The target is bacteriophage Gp15 protein.

Target sequence: MQGWTLPTTVTVGGKPYAVHTDYRDILDIIDHLQNTDDNEQERWYIAMALFYENWRDIPAQNRQEAAERMAEFIACGKTQGKPGAKREIDWQQDAELIVGGVNKVAGCEVRALPYLHWWTFIAYFMNIGSGPLATVVGIRHKLAKGQKLEKWEQQFYRENKEIVDLRPQLTKEEEAEKQRLLALLGEA

Starting nanobody, numbered sequentially along its chain: QVQLQESGGGLVQAGGSLRLSCTTSGRTDSMSFLSWFRQAPGEEREFVGAIQGGGGRAYYADSVKGRFTISRDNAKNTFYLQMNSLKTEDTAVYYCAATKDGDGITLPELYDYWGQGTQVTVSS

The predicted pose of the binder on its target:
């Protein structure tokens, strides 16, 4: 029953471990899990080292459990997401829109706070409501489902395509190939 | 039940350094945050900085960033405020505090345990 206090430790193998809980640390962890050049094993190792204060103190036999506890913490205590759900928000690309909405809910500039717990940040985020982020996400949702855009959405999309279209997350090899092709076209 | 006691306050010239200590009677690692606040006469208690009870990550108010450092010695149940490049504006009573809450670390009302305070006076 931890609804009234925010966790700063997680239990792994029956022992509590201190974790980094500021939203900026968690956003870094998410970024490393999704956008890094490293292979999957290295991505998880780096994420775990960023999350757990004393990662090396966790016995090797408990490291799978530690990864599960980290994923649960990032999901705010939830243990399962919807399988196959399309991502409609990117924490890096949409950062300015997200911060704008979060600041409105929080009533302050959250980037100026010396600390803000990840779960509190997500609570603000989930309560953003209508506004520029919702417009962008709504258009992405309709495009993903093949639904027709309203006329005003079509105009918004044409004028803001770079903001609305999610940039693909390229592997290291795919990024190198993209740069090679751009150089051939004279755009690098 | 945790008791906190500050020490190390005193008079120092502007530009000087001072280290405050906060000794706890209980386990520091059972707290979410261990923090320093200060209060100048006629002003509200102001957040200075905090360190996570179970880890080494520290957070600071903008007014002290780069000049003050919080550290801890787990074996002694003690945490410290190293104050460098002191200014006359740093003159205040300094309090250590602790909380089991992981949110609102800048809000004095969310702290469960407080020390008695130690005076720091920075002369020009």
């Amino acid at each position: 029953m931890q609804g009234w206090t925010l966790p700063t430790t997680v239990t792994v193998g029956g022992k509590p471990y201190a974790v980094h809980t500021d939203y900026r640390d968690i956003l870094d962890i998410i970024d490393h899990l999704q956008n890094t050049d490293d292979n999957e094993q290295e991505r998880w190792y780096i994420a775990m080292a960023l999350f757990y204060e004393n990662w090396r103190d966790i016995p090797a036999q408990n490291r799978q459990e530690a990864a599960e506890r980290m994923a649960e913490f990032i999901a705010c205590g939830k243990t399962q997401g919807k399988p196959g759900a399309k991502r409609e928000i990117d924490w890096q690309q949409d950062a300015e829109l997200i911060v704008g909405g979060v600041n409105k809910v929080a009533g302050c500039e959250v980037r100026a706070l010396p600390y803000l717990h990840w779960w509190t940040f997500i609570a603000y985020f989930m309560n953003i409501g209508s506004g520029p982020l919702a417009t962008v996400v709504g258009i992405r949702h309709k495009l993903a489902k093949g639904q027709k855009l309203e006329k005003w959405e079509q105009q918004f999309y044409r004028e803001n395509k770079e903001i609305v279209d999610l940039r693909p997350q390229l592997t290291k090899e795919e990024e190198a190939e993209k740069q090679r092709l751009l150089a051939l076209l004279g755009e690098a | 039940q945790v008791q906190l006691q500050e020490s190390g306050g005193g008079l120092v010239q502007a530009g000087g350094s001072l280290r405050l200590s906060c000794t706890t009677s209980g386990r520091t690692d059972s707290m979410s945050f261990l923090s320093w606040f200060r209060q100048a006469p006629g002003e509200e208690r102001e957040f200075v900085g905090a360190i996570q009870g179970g880890g080494g990550r520290a957070y600071y108010a903008d007014s002290v960033k780069g000049r003050f450092t919080i550290s801890r010695d787990n074996a002694k149940n003690t945490f410290y405020l190293q104050m460098n490049s002191l200014k006359t504006e740093d003159t205040a009573v300094y309090y250590c505090a602790a909380t089991k809450d992981g949110d609102g670390i800048t809000l004095p009302e969310l702290y469960d345990y407080w020390g008695q305070g130690t005076q720091v006076t920075v002369s020009s």

Every structure and binding outcome here comes from a calculation, and none from a measurement.

How does Y59I/D103R, spanning CDR2 and CDR3, compare with the starting nanobody, its parent?

It is predicted to bind far worse, so the parent stays. In the parent, binder Y59 rests against target D22 and Y115, while binder D103 contacts target L6 and hydrogen-bonds to target T120. The mutant cannot be placed reliably. Losing the aromatic ring or reversing the charge could each be responsible.

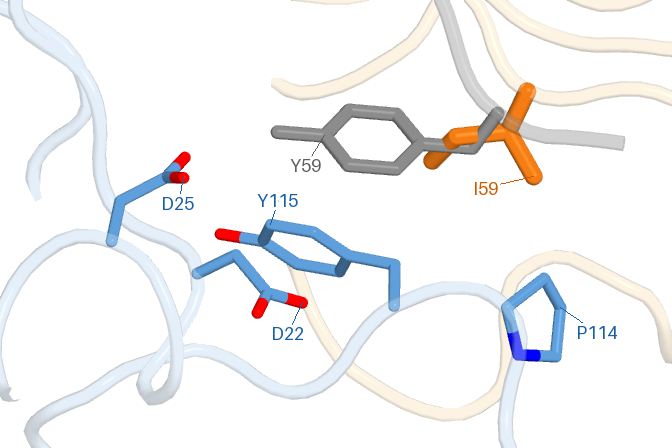
Y59I is shown with target D22, D25, P114 and Y115, with the old side chain gray, the new one orange and target residues blue. In every panel, a dashed line is a polar contact in that particular model; the text counts only contacts that most of the models share.

What happens when S32Y/R57Y puts tyrosines in CDR1 and CDR2?

The calculation strongly disfavors the pair, and neither is kept. Binder S32 only grazes target T8, but binder R57 lies against target H20 and forms a salt bridge with target D25. The mutant has no dependable binding geometry. Tyrosine cannot replace the positive charge, a plausible cause, though added bulk at position 32 may also matter.

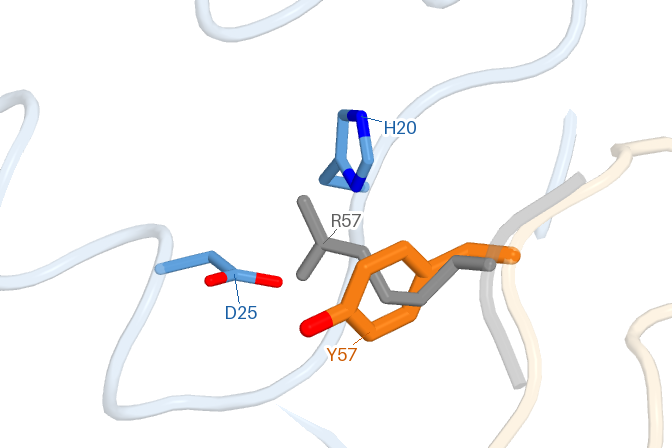
R57Y is shown with target H20 and D25.

What is the effect of G54A/G55E, which replaces adjacent CDR2 glycines?

Predicted binding is much weaker, and the parent is unchanged. Both glycines brush target A18, with binder G54 also near target N54 and binder G55 near target E53. The mutant's placement is uncertain. The loop may need glycine's flexibility at position 55, or the new glutamate may be repelled by target E53.

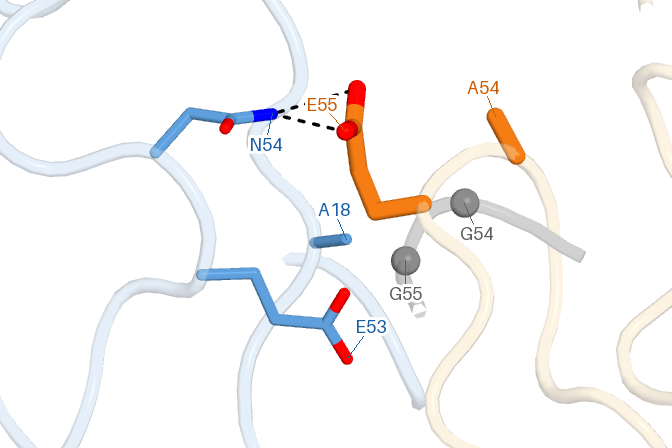
G55E and G54A are shown with target A18, E53 and N54.

And what of R57F/G102M, in CDR2 and CDR3?

This pair is predicted to be highly deleterious and is dropped. Phenylalanine cannot form the salt bridge that binder R57 makes with target D25. Binder G102 comes close enough to hydrogen-bond to target Y115 through its backbone, so a long methionine may not fit. With no trustworthy model of the mutant complex, both explanations remain open.

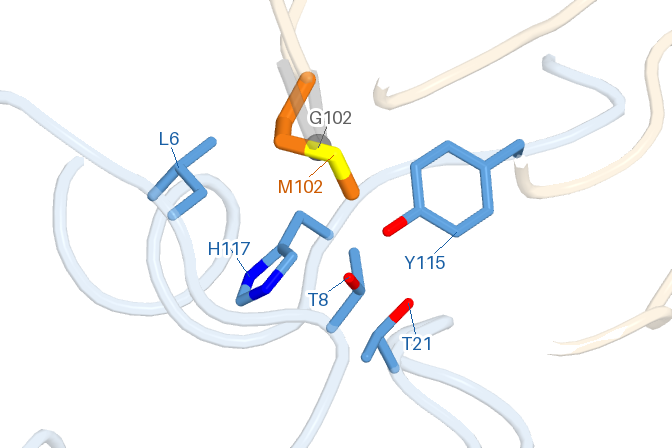
G102M is shown with target L6, T8, T21, Y115 and H117.

How does G54R/G102A fare?

It is predicted to stabilize the complex and becomes the parent. Binder R54 reaches target T9 and P16, strand residues that glycine left uncovered. In CDR3, the backbone hydrogen bond from binder G102 to target Y115 gives way to packing between A102 and target L6, and binder D103 loses its hold on target T120. The added strand contact may outweigh these losses, but neither substitution is tested alone.

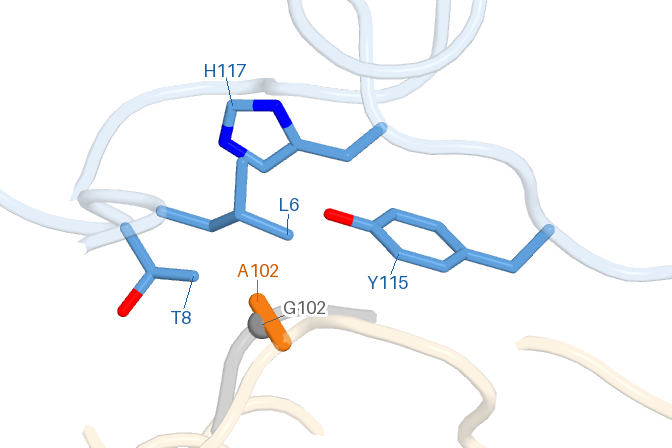
G102A is shown with target L6, T8, Y115 and H117.

What does R54L/G56T, entirely within CDR2, do to this new parent?

Predicted binding is stronger, and both substitutions are carried forward. Binder L54 keeps the contacts with target T9 and P16 and adds Y17 and A18, suggesting that a branched, nonpolar side chain suits this strand surface better than a long, charged one. Binder T56 retains the backbone hydrogen bond that glycine made to target E53 and adds another through its hydroxyl. Either gain, or both, could explain the result.

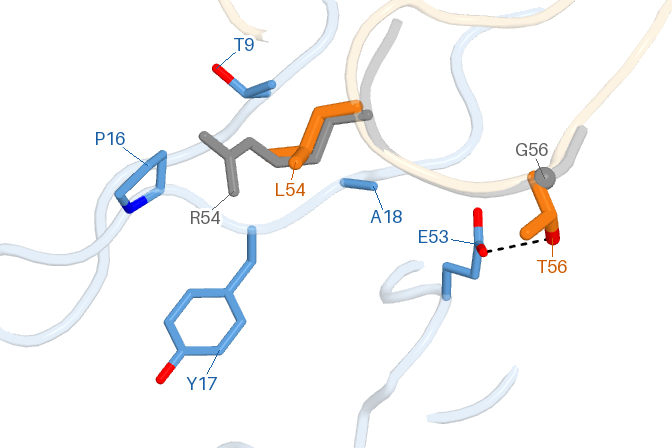
R54L and G56T are shown with target T9, P16, Y17, A18 and E53.

How does the complex respond to the two alanines of S32A/L54A?

The mutant is predicted to bind worse, so the parent keeps S32 and L54. Binder position 32 just skims target T8 as either serine or alanine. At position 54, however, leucine's packing across target T9, P16, Y17 and A18 shrinks to faint contact with T9, A18 and E53. The likely cause is that alanine is too short to cover the strands.

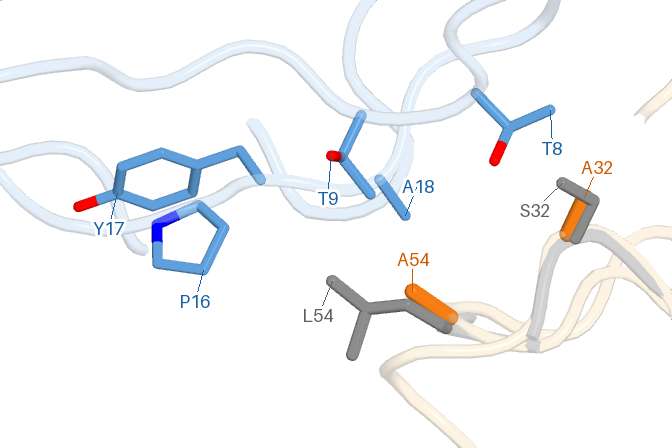
L54A and S32A are shown with target T8, T9, P16, Y17 and A18.

Where does F33R/T56I, in CDR1 and CDR2, rank against the parent?

It is heavily disfavored by the calculation and is set aside. In the parent, binder F33 lies against target Y115, and arginine would bring a charge into that aromatic contact. Isoleucine is branched like threonine but lacks the hydroxyl that binder T56 offers target E53. Either change could matter, and the mutant's position on the target is too uncertain to separate them.

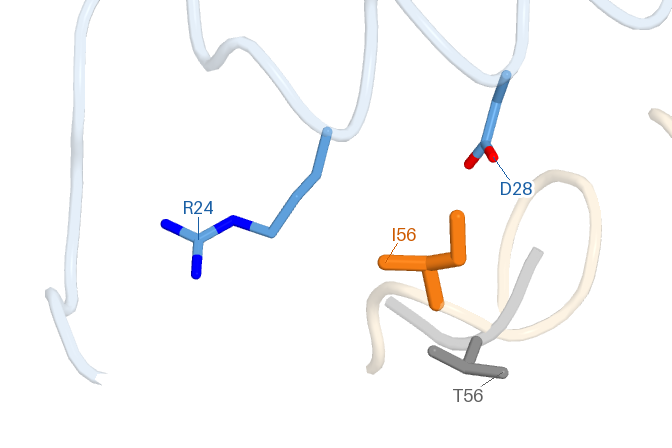
T56I is shown with target R24 and D28, with the parent superimposed on the mutant's pose.

What follows from enlarging a CDR1 and a CDR3 side chain with F33W/T106L?

The pair is predicted to destabilize the complex greatly, and the parent stands. Binder W33 still meets target Y115, as phenylalanine did, and binder L106 meets target P114, as threonine did. The contacts therefore do not explain the drop. One possibility is that the surface around this target loop accommodates extra bulk poorly.

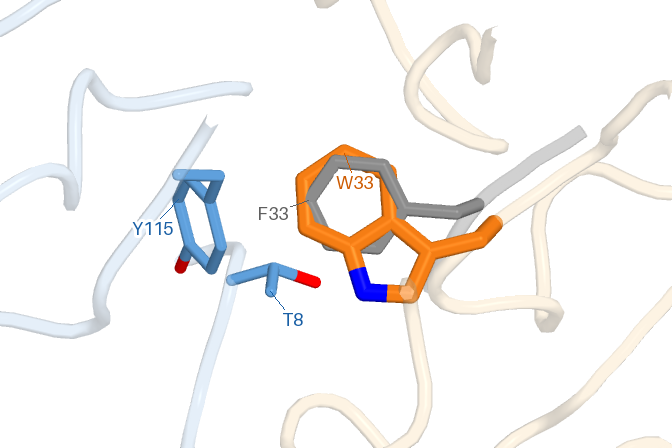
F33W is shown with target T8 and Y115.

What is the prediction for Q52L/A102G, which alters CDR2 and restores a CDR3 glycine?

The mutant is predicted to bind much worse and is not retained. Binder Q52 hydrogen-bonds to the backbone of target V19, which a leucine side chain cannot do. The nanobody shifts, leaving L52 against target L50 and G102 without a consistent partner. Binder R57 gains a hydrogen bond to target H20, but binder L54, Y59 and D103 lose their contacts with target A18, D22 and L6, respectively. This suggests that the glutamine helps hold the nanobody in register, although A102G may contribute.

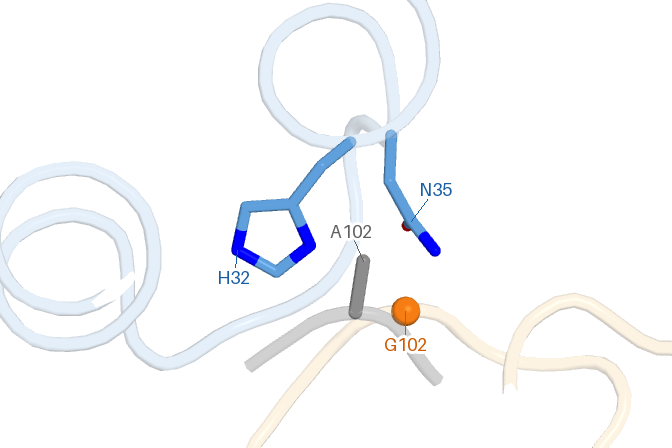
A102G is shown with target H32 and N35, with the parent overlaid on the mutant's pose.

How does Y59W/A102T compare?

The calculation disfavors it by a wide margin, leaving the parent in place. Binder Y59 sits against target D22, P114 and Y115, and binder A102 against target L6. The mutant settles into no reliable arrangement. Tryptophan may be too large for the tyrosine's site, and a branched threonine may crowd the place where CDR3 approaches the target.

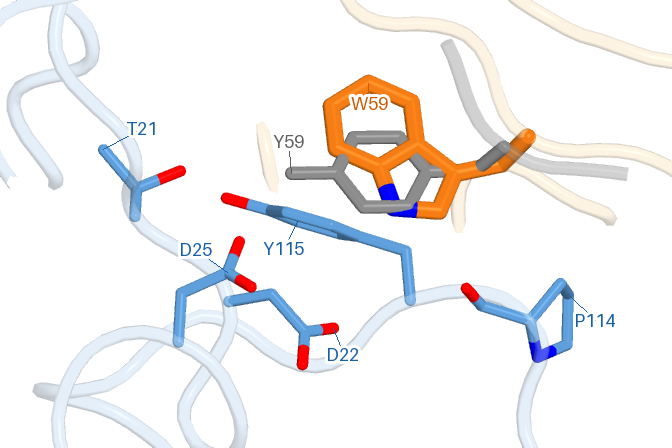
Y59W is shown with target T21, D22, D25, P114 and Y115.

What comes of placing a glutamate in CDR1 and a proline in CDR3 with F33E/D103P?

Predicted binding is far weaker, and neither substitution is adopted. The parent uses binder F33 to contact target Y115 and binder D103 to contact target L6, while the mutant's contacts cannot be assigned with confidence. Glutamate replaces a nonpolar ring with a charge, and proline restricts the backbone and removes its amide hydrogen. Each could plausibly disrupt the interface.

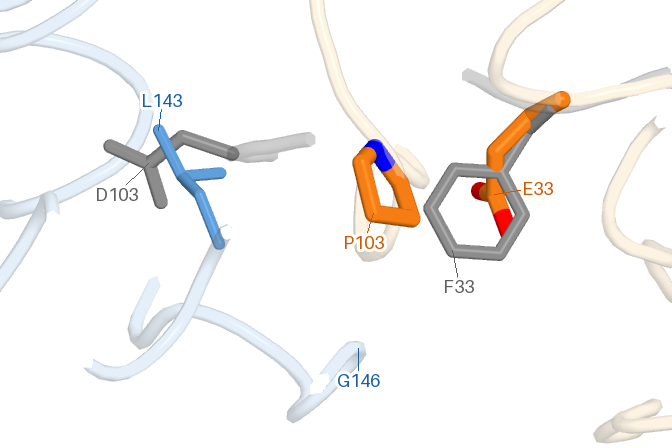
D103P and F33E are shown with target L143 and G146, with the parent superimposed on the mutant's pose.

What happens when two substitutions seen in other pairs are combined as S32A/A102G?

The combination is predicted to be roughly neutral, so the parent is retained. Binder A32 now rests against target T8, as does binder F33. Binder G102 gives up alanine's packing on target L6 but makes backbone hydrogen bonds to L6 and Y115, and binder D101 gains contact with target T5 and a hydrogen bond to the L6 backbone. More contacts evidently need not mean stronger predicted binding. The result also points toward L54A and Q52L as the main liabilities in the earlier pairs, assuming the effects roughly add.

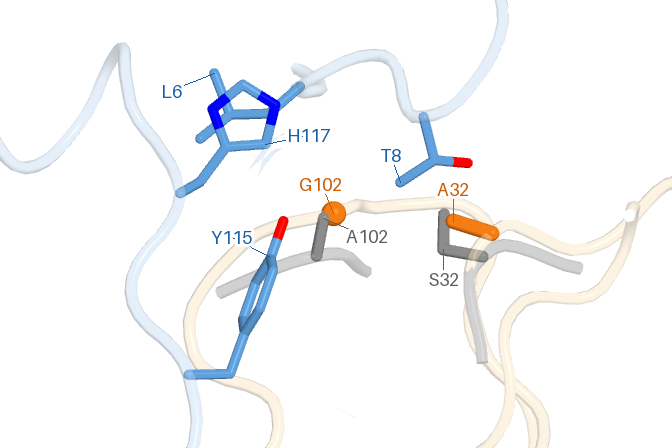
A102G and S32A are shown with target L6, T8, Y115 and H117.

What is the effect of D101V/A102G, at neighboring CDR3 positions?

It is predicted to be beneficial, and this mutant becomes the parent. Binder G102 trades packing on target L6 for the backbone hydrogen bond to target Y115. Binder F33 regains target T8, and binder D103 settles against target Y115 and L116. Position 101 makes no lasting target contact as either aspartate or valine. Since A102G brought no net gain alongside S32A, the valine may act indirectly, by shaping the loop or removing a negative charge.

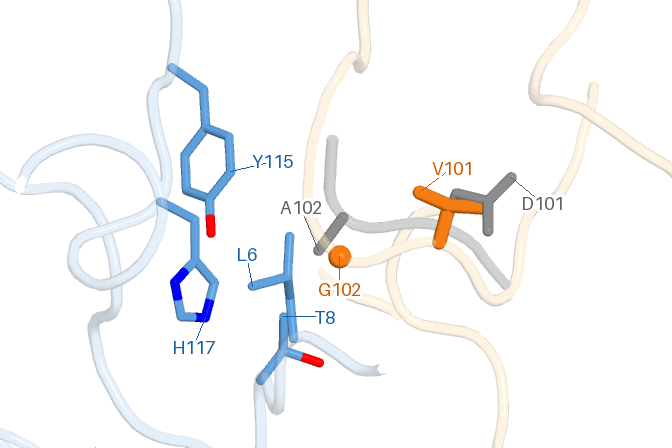
A102G and D101V are shown with target L6, T8, Y115 and H117.

How does this parent respond to F33Y/G102A, which adds a hydroxyl and a methyl group?

The mutant is predicted to bind far worse and is discarded. Binder Y33 keeps the packing on target Y115 and adds a hydrogen bond to it, but loses target T8. Binder A102 again exchanges the backbone hydrogen bond to Y115 for contact with target L6, and binder T56 gains packing on target E53. These modest changes do not account for so large a drop. Alanine at 102 was tolerated in earlier parents, so suspicion falls on fitting a hydroxyl at position 33, though alanine could behave differently beside V101.

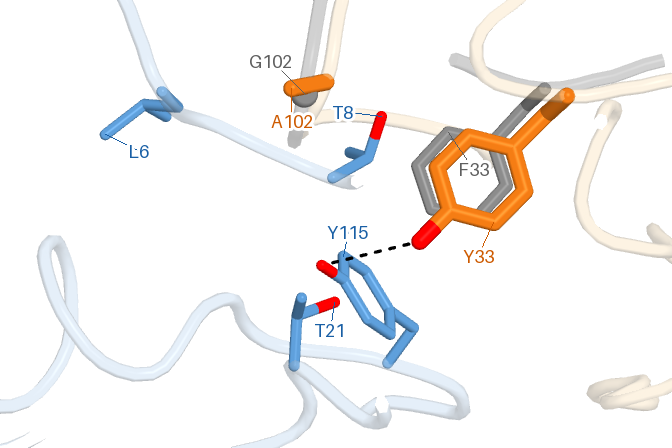
G102A and F33Y are shown with target L6, T8, T21 and Y115.

What about F33Y/Y59R, which changes two aromatic residues?

It is predicted to be severely deleterious, and the parent remains. Binder F33 contacts target T8 and Y115, and binder Y59 contacts target D22, P114 and Y115, so both substitutions alter the surroundings of the same target tyrosine. No convincing pose emerges for the mutant. A flexible, charged arginine may be a poor stand-in for the ring at 59, and F33Y is already suspect.

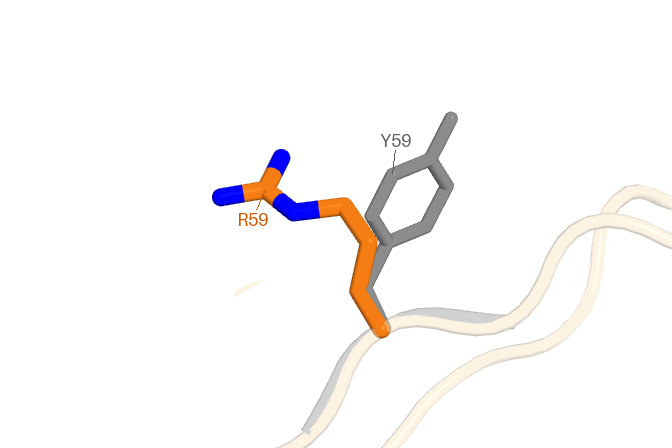
Y59R is shown with the parent overlaid on the mutant's pose, with no target residue near enough to be drawn.

The best design overall is the parent established by D101V/A102G. It differs from the starting nanobody by G54L/G56T/D101V, is predicted to bind far better, and has a confidently modelled interface.

Final sequence: QVQLQESGGGLVQAGGSLRLSCTTSGRTDSMSFLSWFRQAPGEEREFVGAIQGLGTRAYYADSVKGRFTISRDNAKNTFYLQMNSLKTEDTAVYYCAATKVGDGITLPELYDYWGQGTQVTVSS

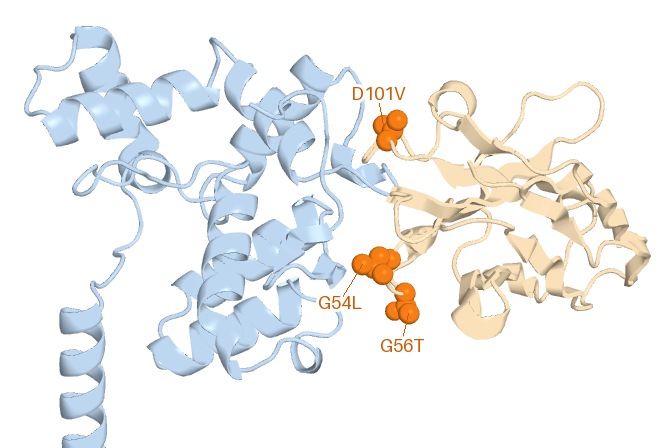
The whole final complex is shown with the target pale blue, the binder pale orange and the side chains that differ from the start as orange spheres.

The predictions favor a binder that surrounds target Y115 and P114. Binder F33, Y59, D103 and I105 pack against the tyrosine, while framework F47, Y59 and T106 meet the proline. Phenylalanine is preferred at 33 and tyrosine at 59: every mutant replacing either is predicted to bind far worse, although each also carries a second substitution. In CDR3, the calculations favor valine at 101 together with glycine at 102, whose backbone hydrogen-bonds to target Y115. They also favor keeping aspartate at 103, which in the final design hydrogen-bonds to target T120 and the backbone of H117.

In CDR2, the predictions favor a nonpolar side chain at 54 large enough to cover target T9, P16, Y17 and A18. Around it they favor specific polar partners: glutamine at 52 for the backbone of target V19, threonine at 56 for target E53, and arginine at 57 for target D25. Judging from the paired substitutions, the changes to avoid are removing those polar groups, trimming 54 to alanine, placing an acid at 55, adding bulk or charge around target Y115 and P114, and giving 102 anything larger than alanine.